Engineer: The binder covers a patch of helices, and a loop between them, on a four helix bundle protein from Planctomycetota.

The target is: MSSADDEQLKRRYREFLDLLPLTIEIAGLAKNTSARSFGSEQMEARAQVLATAFKLARQVVRDAIKSP

The starting minibinder is: NPLEIPESILEQMTLPGVLALLIVLLKMYAGLVRKGAKELARIVGEDAARVIEYLKRELKAMGDTKEAREGMEQLRKAMATHERIRREAEAMS

Backbone model:
């Protein structure tokens, strides 16, 4: 793993952490929801929703930076 | 800014939400170990461990409820996954 690749991975993780509050809201996982179930099928679905929400959050930010 | 997950973020989530985050972190951890990205793998693995400890405290605070027992069962699975990835990382170092 090159030093440049290493720094790129850290930037991506930092972006994930920075966008986590928005990601949580998009995924419907914030405390203002009533979800309390830990069912196995629900947990796998929630993890997928969280991963998808991060990609959407990143895309929204990237699109907002672009100027028409 | 450190690459450590702030506990304040976990406090904004439902506990099933925190567990979902843990599952995502474990997938990242496994992928980083397989890529040989040792430093970031360590960082993500440590963040996962912090989330595990947060969940232990919060689930214990719920008392002996059906929800707490189900949450602990899922947490035990995640803990086992975390330990397997950690051992894989050590074997590759």
């Amino acid at each position: 793993m090159s030093s440049a690749d290493d720094e790129q991975l850290k930037r991506r993780y930092r972006e994930f952490l920075d966008l986590l509050p928005l990601t949580i809201e998009i995924a419907g996982l914030a405390k203002n929801t009533s979800a309390r179930s830990f069912g196995s099928e629900q947990m796998e679905a929630r993890a997928q929703v969280l991963a998808t929400a991060f990609k959407l959050a990143r895309q929204v930010v990237r699109d907002a930076i672009k100027s028409p | 800014n450190p690459l450590e997950i702030p506990e304040s973020i976990l406090e904004q989530m439902t506990l099933p939400g925190v567990l979902a985050l843990l599952i995502v972190l474990l997938k990242m951890y496994a992928g980083l170990v397989r890529k040989g990205a040792k430093e970031l793998a360590r960082i993500v693995g440590e963040d996962a461990a912090r989330v595990i400890e947060y969940l232990k405290r919060e689930l214990k605070a719920m008392g002996d409820t059906k929800e707490a027992r189900e949450g602990m069962e899922q947490l035990r699975k995640a803990m086992a996954t975390h330990e397997r990835i950690r051992r894989e990382a050590e074997a590759m170092s």

Analyst: Every structure and outcome here is a prediction, with no measured affinity behind it. Each step mutates the running best, initially the starting binder.

Engineer: Take Asn1→Pro and Glu39→Asp. Asn1 has no stable contact; Glu39 salt-bridges target Lys10, near the like-charged Asp6. True or false: binding weakens.

Analyst: False; predicted binding is roughly equal. Asp39 keeps the salt bridge, and Pro1 makes a backbone hydrogen bond to target Arg14. Neither is kept.

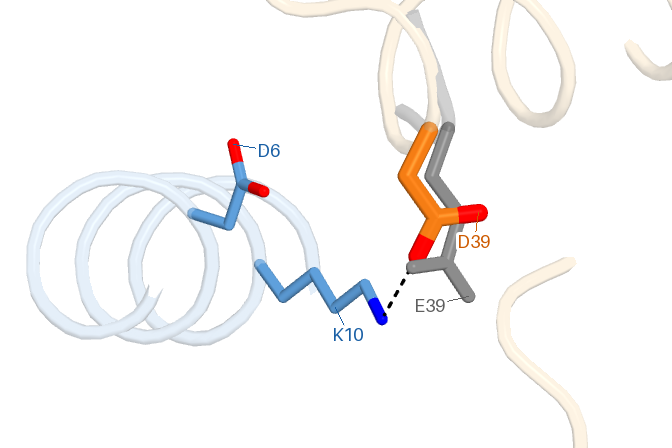
Glu39→Asp beside target Asp6 and Lys10, with the old side chain gray, the new orange and target residues blue. In every panel, a dashed line is a polar contact in that particular model; a bond that most other predictions lack is treated as absent in the text.

Engineer: Met13→Ala, Leu19→Phe and Lys77→Arg: gain, loss or neutral? Met13 contacts target Ile24, Leu19 meets Phe38 and Met43, and Lys77 grazes Ser40.

Analyst: Neutral, as modelled. Each replacement keeps the same partners, which may explain it.

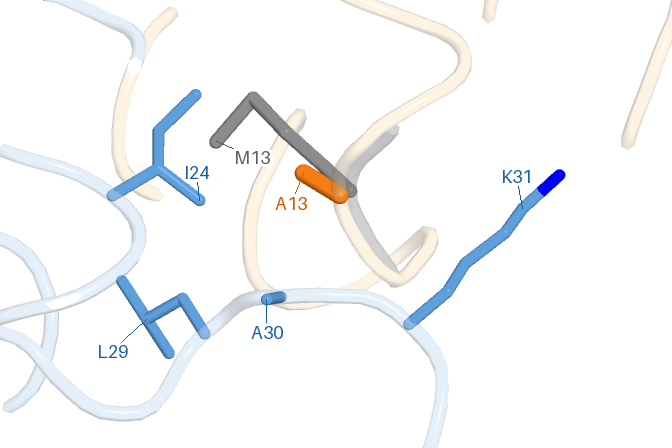
Met13→Ala near target Ile24 and Leu29.

Engineer: Ile5 rests on target Leu17, and Ile23 on Met43 and Ala47. Do Ile5→Glu and Ile23→Gln make a stronger binder?

Analyst: No, it is predicted to bind about as well. Glu5 loses Leu17 and Gln23 keeps only Met43, but binder Pro2 and Leu3 move onto Leu17, perhaps compensating.

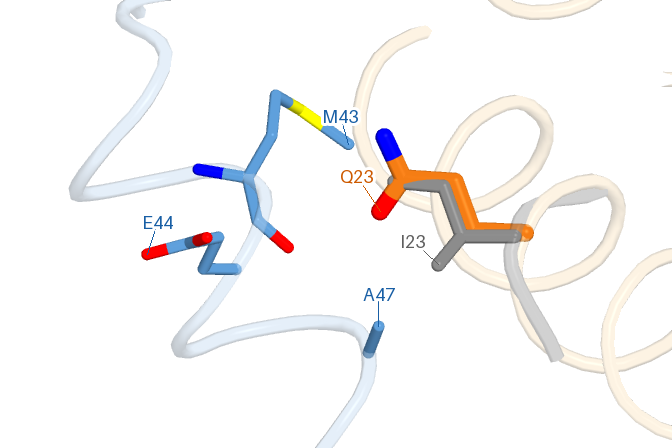
Ile23→Gln near target Met43 and Ala47.

Engineer: Is the binder better with Glu4→Phe, Ala20→Trp and Ala37→Ile? Ala20 contacts target Arg46; Glu4 skims Leu17, and Ala37 skims Met1 and Leu9.

Analyst: No, far poorer in the prediction. Trp20 adds target Leu29 and Met43, and Ile37 settles against Leu9. The indole may crowd the interface, though three mutations share the blame.

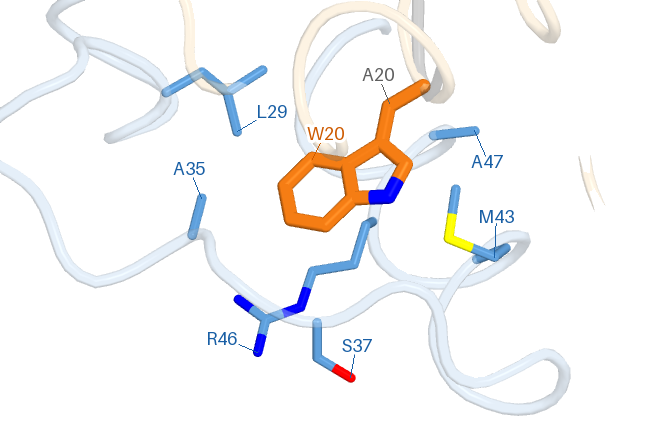
Ala20→Trp among target Leu29, Met43 and Arg46.

Engineer: Which way does affinity move with Leu3→Gln, Gly71→Lys and Gln74→Tyr? Leu3 lies against target Lys10, Tyr13 and Arg14. Gly71 grazes Phe38; Gln74 contacts Phe38 and hydrogen-bonds to Ser40.

Analyst: Downward, as computed. Gln3 bonds to the Lys10 backbone, Lys71 finds no partner, and Tyr74 meets only Met43. Binder Leu15, Pro16 and Leu19 all leave target Phe38, and uncovering that ring is probably costly.

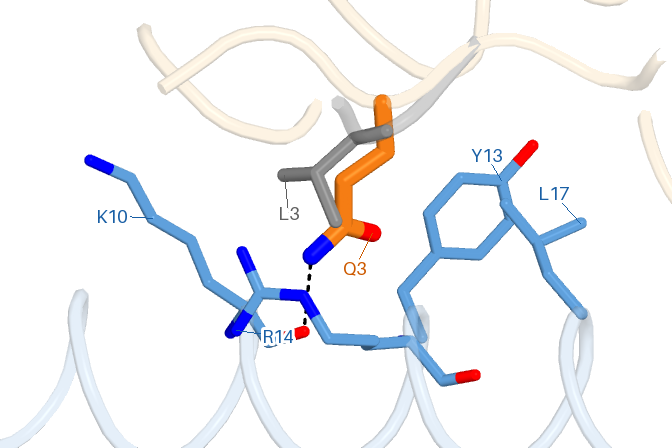
Leu3→Gln near target Lys10, Tyr13 and Arg14.

Engineer: Thr14 shares a backbone hydrogen bond with target Leu29. If built, would Thr14→Ser beat the running best?

Analyst: The prediction says yes, so it becomes the running best. Ser14 keeps that bond and adds one from its hydroxyl to the Leu29 backbone. Without threonine's methyl, the hydroxyl may orient more easily.

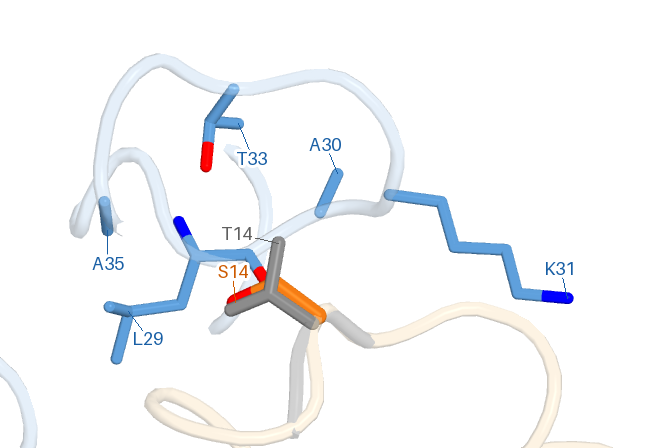
Thr14→Ser beside target Leu29, Ala30 and Lys31.

Engineer: Consider Pro2→Asp, Ala20→Met and Ile23→Phe. Pro2 touches target Arg14, Ala20 touches Arg46, and Ile23 touches Met43 and Ala47. True or false: this binds less tightly.

Analyst: True, by prediction. Asp2 stays on Arg14, Met20 reaches five target residues, and Phe23 trades Ala47 for Glu44. Binder Gln74 loses Phe38 and its bond to Ser40, suggesting the added bulk displaces other contacts.

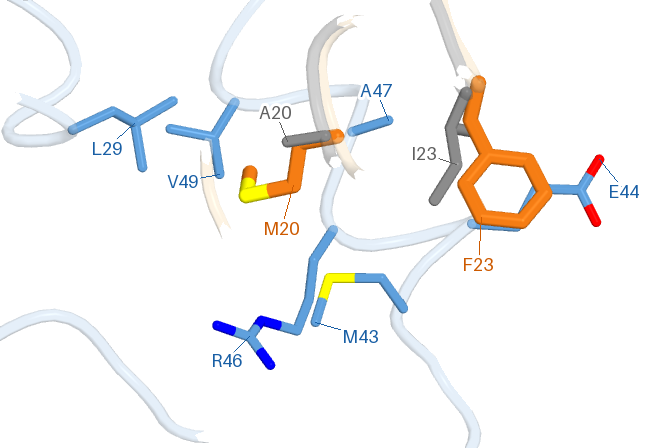
Ala20→Met and Ile23→Phe near target Met43, Glu44 and Arg46.

Engineer: Pro16 sits against target Arg36, Phe38 and Arg46. How would you label Pro16→Lys?

Analyst: A predicted loss. Lys16 adds Ala35 and Ser37, but binder Leu15 loses Phe38. A long side chain may crowd this loop, and a positive charge between arginines is unlikely to help.

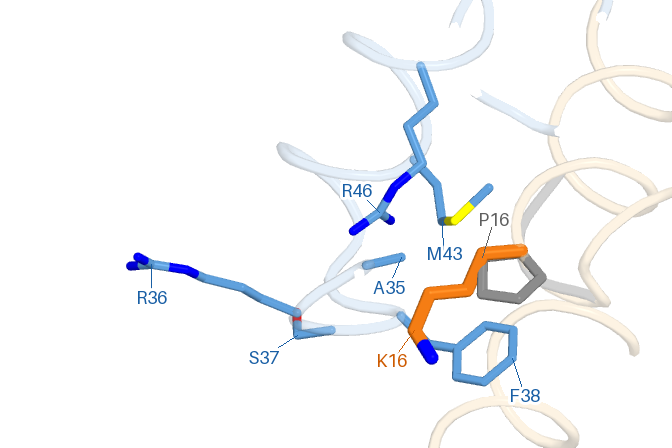
Pro16→Lys near target Arg36, Phe38 and Arg46.

Engineer: Lys27 salt-bridges target Glu44. Is Lys27→His stronger?

Analyst: No, modelled binding is about the same. His27 makes no lasting contact, so the bridge seems dispensable, perhaps because water competes for those charges.

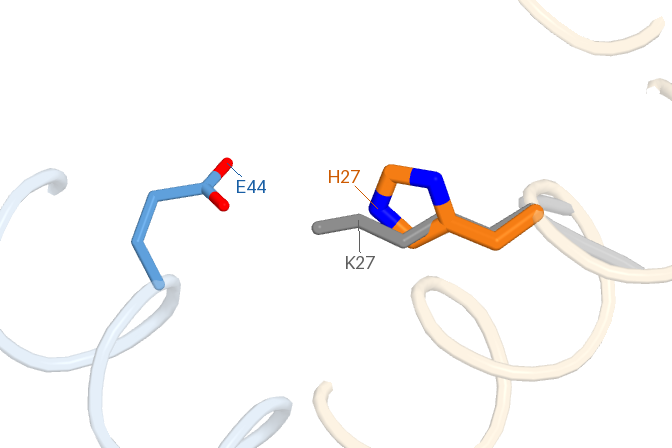
Lys27→His opposite target Glu44.

Engineer: Ile9 leans on target Leu20 and Pro21. Does Ile9→Gln improve on the running best?

Analyst: No, they are predicted to be on par. Gln9 keeps both and adds Ile24; its methylenes may substitute for isoleucine's. Ile9 stays.

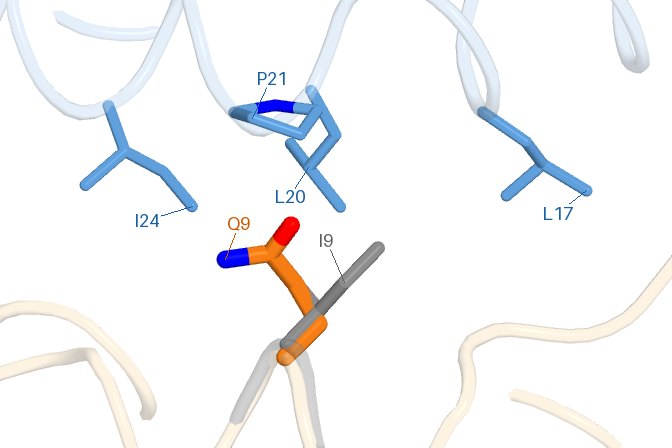
Ile9→Gln near target Leu20, Pro21 and Ile24.

Engineer: Where does affinity go with Met13→Phe and Pro16→Ala? Met13 contacts target Ile24; Pro16 contacts Arg36, Phe38 and Arg46.

Analyst: Upward in the prediction, and both carry forward. Phe13 keeps Ile24, and Ala16 keeps Phe38 and Arg46. Binder Glu70 and Gln74 gain contacts with Phe38 while Leu19 and Leu59 lose theirs. The loop may settle better against alanine, but neither mutation is isolated.

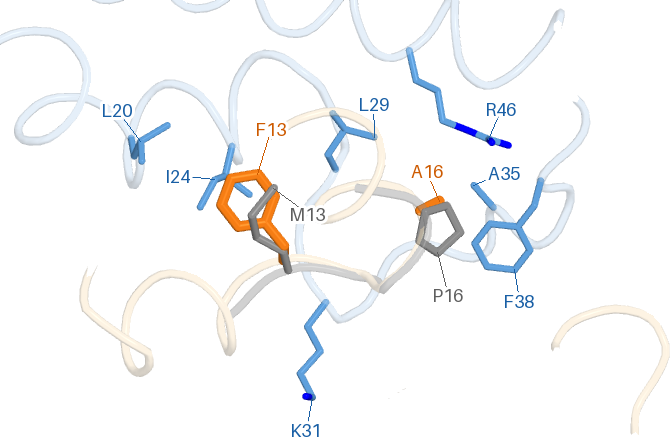
Pro16→Ala and Met13→Phe near target Ile24, Phe38 and Arg46.

Engineer: Would Met28→Leu, Lys35→Ser and Glu70→Phe beat the running best? Met28 touches target Tyr13 and Phe16, Lys35 touches Met1, and Glu70 touches Phe38.

Analyst: Probably not; predicted binding falls short. Phe70 keeps Phe38, but Ser35 loses Met1 and Leu28 loses Phe16. Methionine's flexible length may be what spans both aromatics.

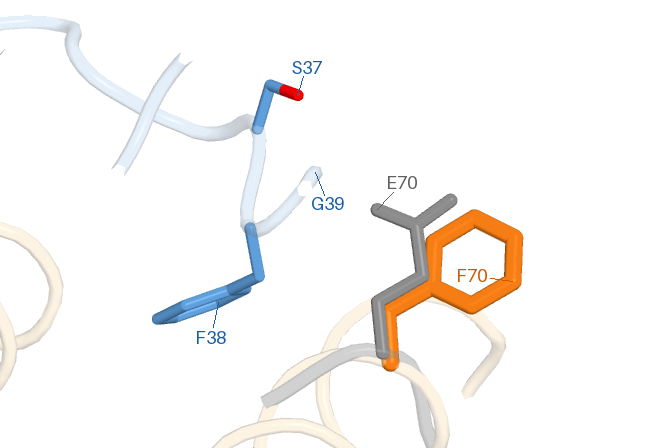
Glu70→Phe beside target Ser37, Phe38 and Gly39.

Engineer: Ser14 bonds twice to target Leu29, and Ile23 contacts Met43 and Ala47. True or false: Ser14→Tyr with Ile23→Val weakens binding.

Analyst: True, and the predicted drop is large. Tyr14 bonds to Arg46 but gives up the side-chain bond to Leu29, while Val23 loses Met43. Binder Ala16 also leaves Arg46, so the ring may be pushing its neighbors aside.

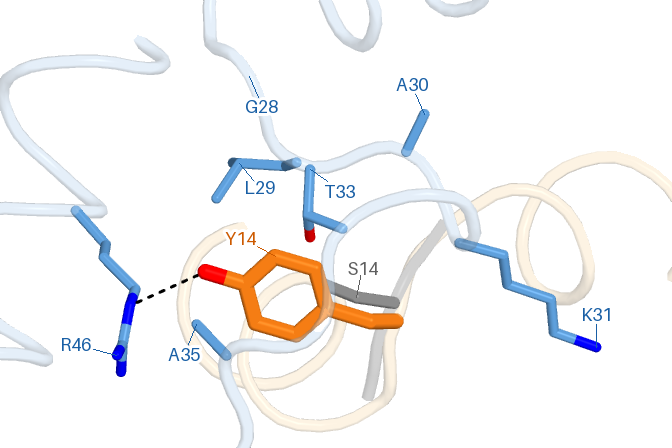
Ser14→Tyr near target Leu29 and Arg46.

Engineer: Ala16 contacts target Phe38 and Arg46. Gln74 bonds to Ser40 and the Phe38 backbone and touches Met43. Gain, loss or neutral for Ala16→Tyr with Gln74→Gly?

Analyst: A computed loss. Gly74 gives up every contact. Tyr16 spreads along the target loop, but binder Leu15 loses Phe38, as it does with lysine at 16. Either could be responsible.

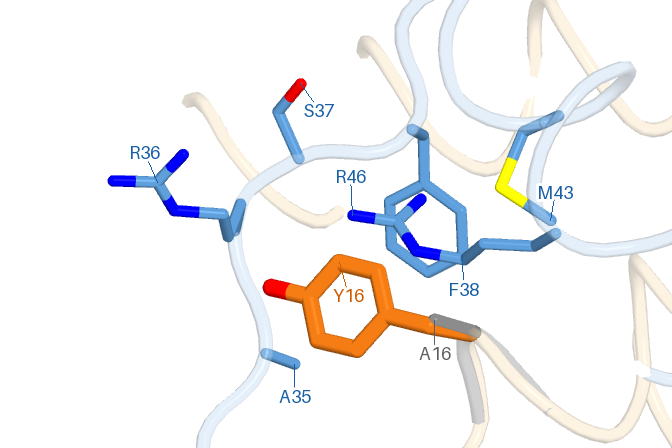
Ala16→Tyr along target Ala35 to Phe38.

Engineer: Are Ala16→Leu and Glu70→Ile stronger together? Both old residues touch target Phe38, and Ala16 also touches Arg46.

Analyst: No, weaker as modelled. Leu16 adds Arg36 and Met43, and Ile70 keeps Phe38. Binder Leu15 again loses Phe38, and Gln74 loses its bond there. Since leucine is uncharged, size looks like the common problem at 16.

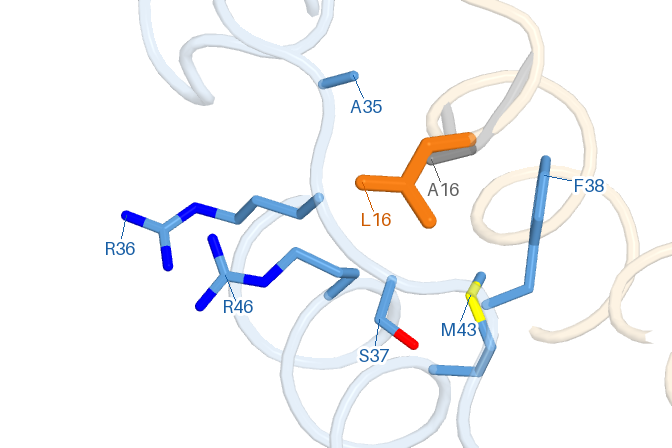
Ala16→Leu near target Phe38, Met43 and Arg46.

Engineer: Phe13 rests on target Ile24, and Asp47 hydrogen-bonds to target Tyr13. Is Phe13→His with Asp47→Lys better?

Analyst: No, it is predicted to be much poorer. His13 keeps Ile24, but Lys47 only brushes the tyrosine, and binder Leu25 loses it. Alanine is tolerated at binder position 13, so I suspect the charge reversal more.

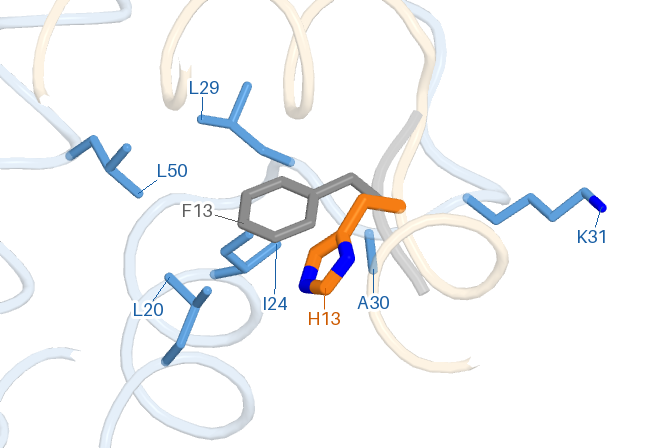
Phe13→His near target Leu20 and Ile24.

Engineer: How does affinity move with Leu3→Val, Glu39→Lys and Glu67→Leu? Leu3 contacts target Lys10, Tyr13 and Arg14, Glu39 salt-bridges Lys10, and Glu67 touches Arg36.

Analyst: Upward, by prediction; all three join the running best. Val3 and Lys39 hardly reach the target, but Leu67 covers Ser37 and Phe38. Binder Leu19 regains Phe38, Glu70 bonds to Ser37, and Phe13 reaches Leu20. Better burial of Phe38 is plausible, though credit cannot be divided.

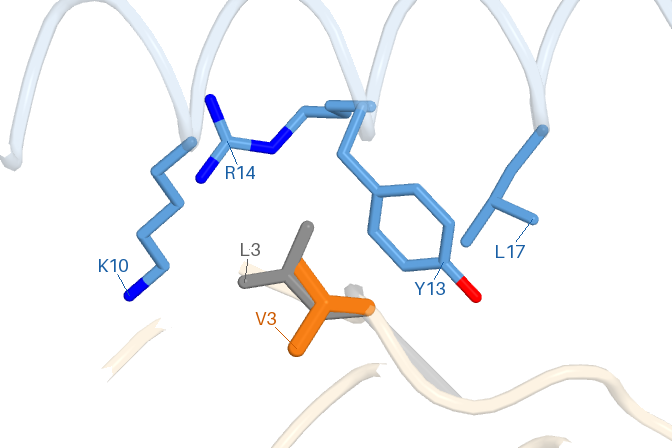
Leu3→Val near target Tyr13, Arg14 and Leu17.

Engineer: Asp47 bonds to target Tyr13, and Gln74 to Ser40 and the Phe38 backbone. Would Asp47→Asn with Gln74→Glu come out ahead?

Analyst: Probably not; it is expected to bind less well. Glu74 bonds to Ser40 but not Phe38, perhaps because it lacks glutamine's hydrogen-bond donor. Asn47 keeps its bond, possibly a weaker one without the charge, yet binder Leu25 and Ile43 leave Tyr13.

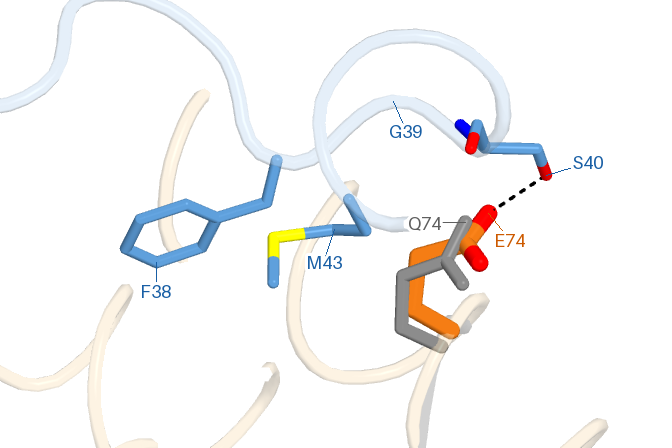
Gln74→Glu near target Phe38, Gly39 and Ser40.

Engineer: Met28 touches target Tyr13 and Phe16, and Asp47 bonds to that tyrosine. True or false: Met28→Ile with Asp47→Trp binds less tightly.

Analyst: True, far less tightly in the model. Ile28 only skims Phe16, Trp47 only skims Tyr13, and binder Leu25 loses Tyr13. The tyrosine apparently loses both its polar partner and much of its nonpolar cover.

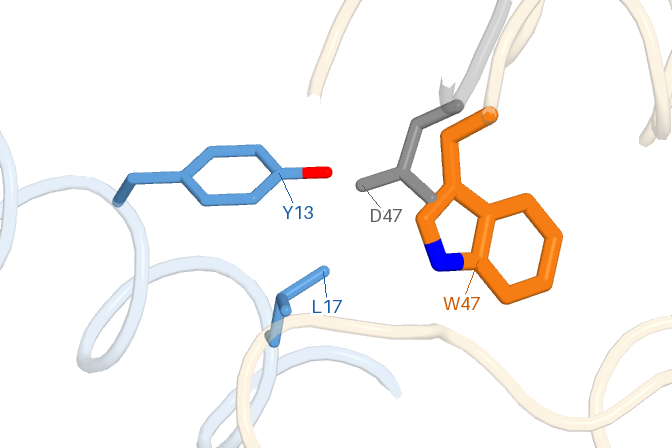
Asp47→Trp near target Tyr13 and Leu17.

Engineer: Which design is best overall?

Analyst: The one carrying Leu3→Val, Met13→Phe, Thr14→Ser, Pro16→Ala, Glu39→Lys and Glu67→Leu. It is predicted to bind far better than the start, with a confidently modelled interface.

Its sequence is: NPVEIPESILEQFSLAGVLALLIVLLKMYAGLVRKGAKKLARIVGEDAARVIEYLKRELKAMGDTKLAREGMEQLRKAMATHERIRREAEAMS

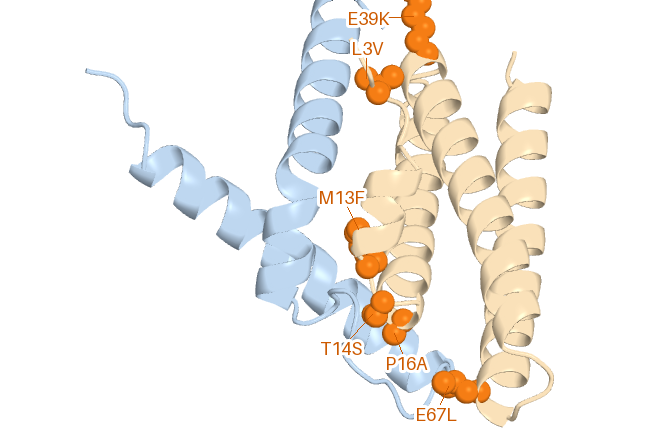
The final complex, target pale blue and binder pale orange, with side chains that differ from the start as orange spheres.

Engineer: What does this target want from a binder?

Analyst: The predictions favor enclosing two target aromatics. Tyr13 takes nonpolar cover from binder Leu25, Met28, Leu40, Ile43 and Val44, plus a hydrogen bond from Asp47. Phe38 takes Ala16, Leu19 and Leu67, with Glu70 and Gln74 bonding to its loop. Between them, hydrophobic binder residues at 13, 21, 23 and 24 cover the target helices, and a small serine at 14 bonds to the target Leu29 backbone.

They disfavor bulk at binder positions 14, 16 and 20, and replacing Met28, Asp47 or Gln74, although most of that evidence comes from combined mutations. Salt bridges to target Lys10 and Glu44 appear optional. Avoid enlarging a side chain for extra contacts when that pulls its neighbors off the target.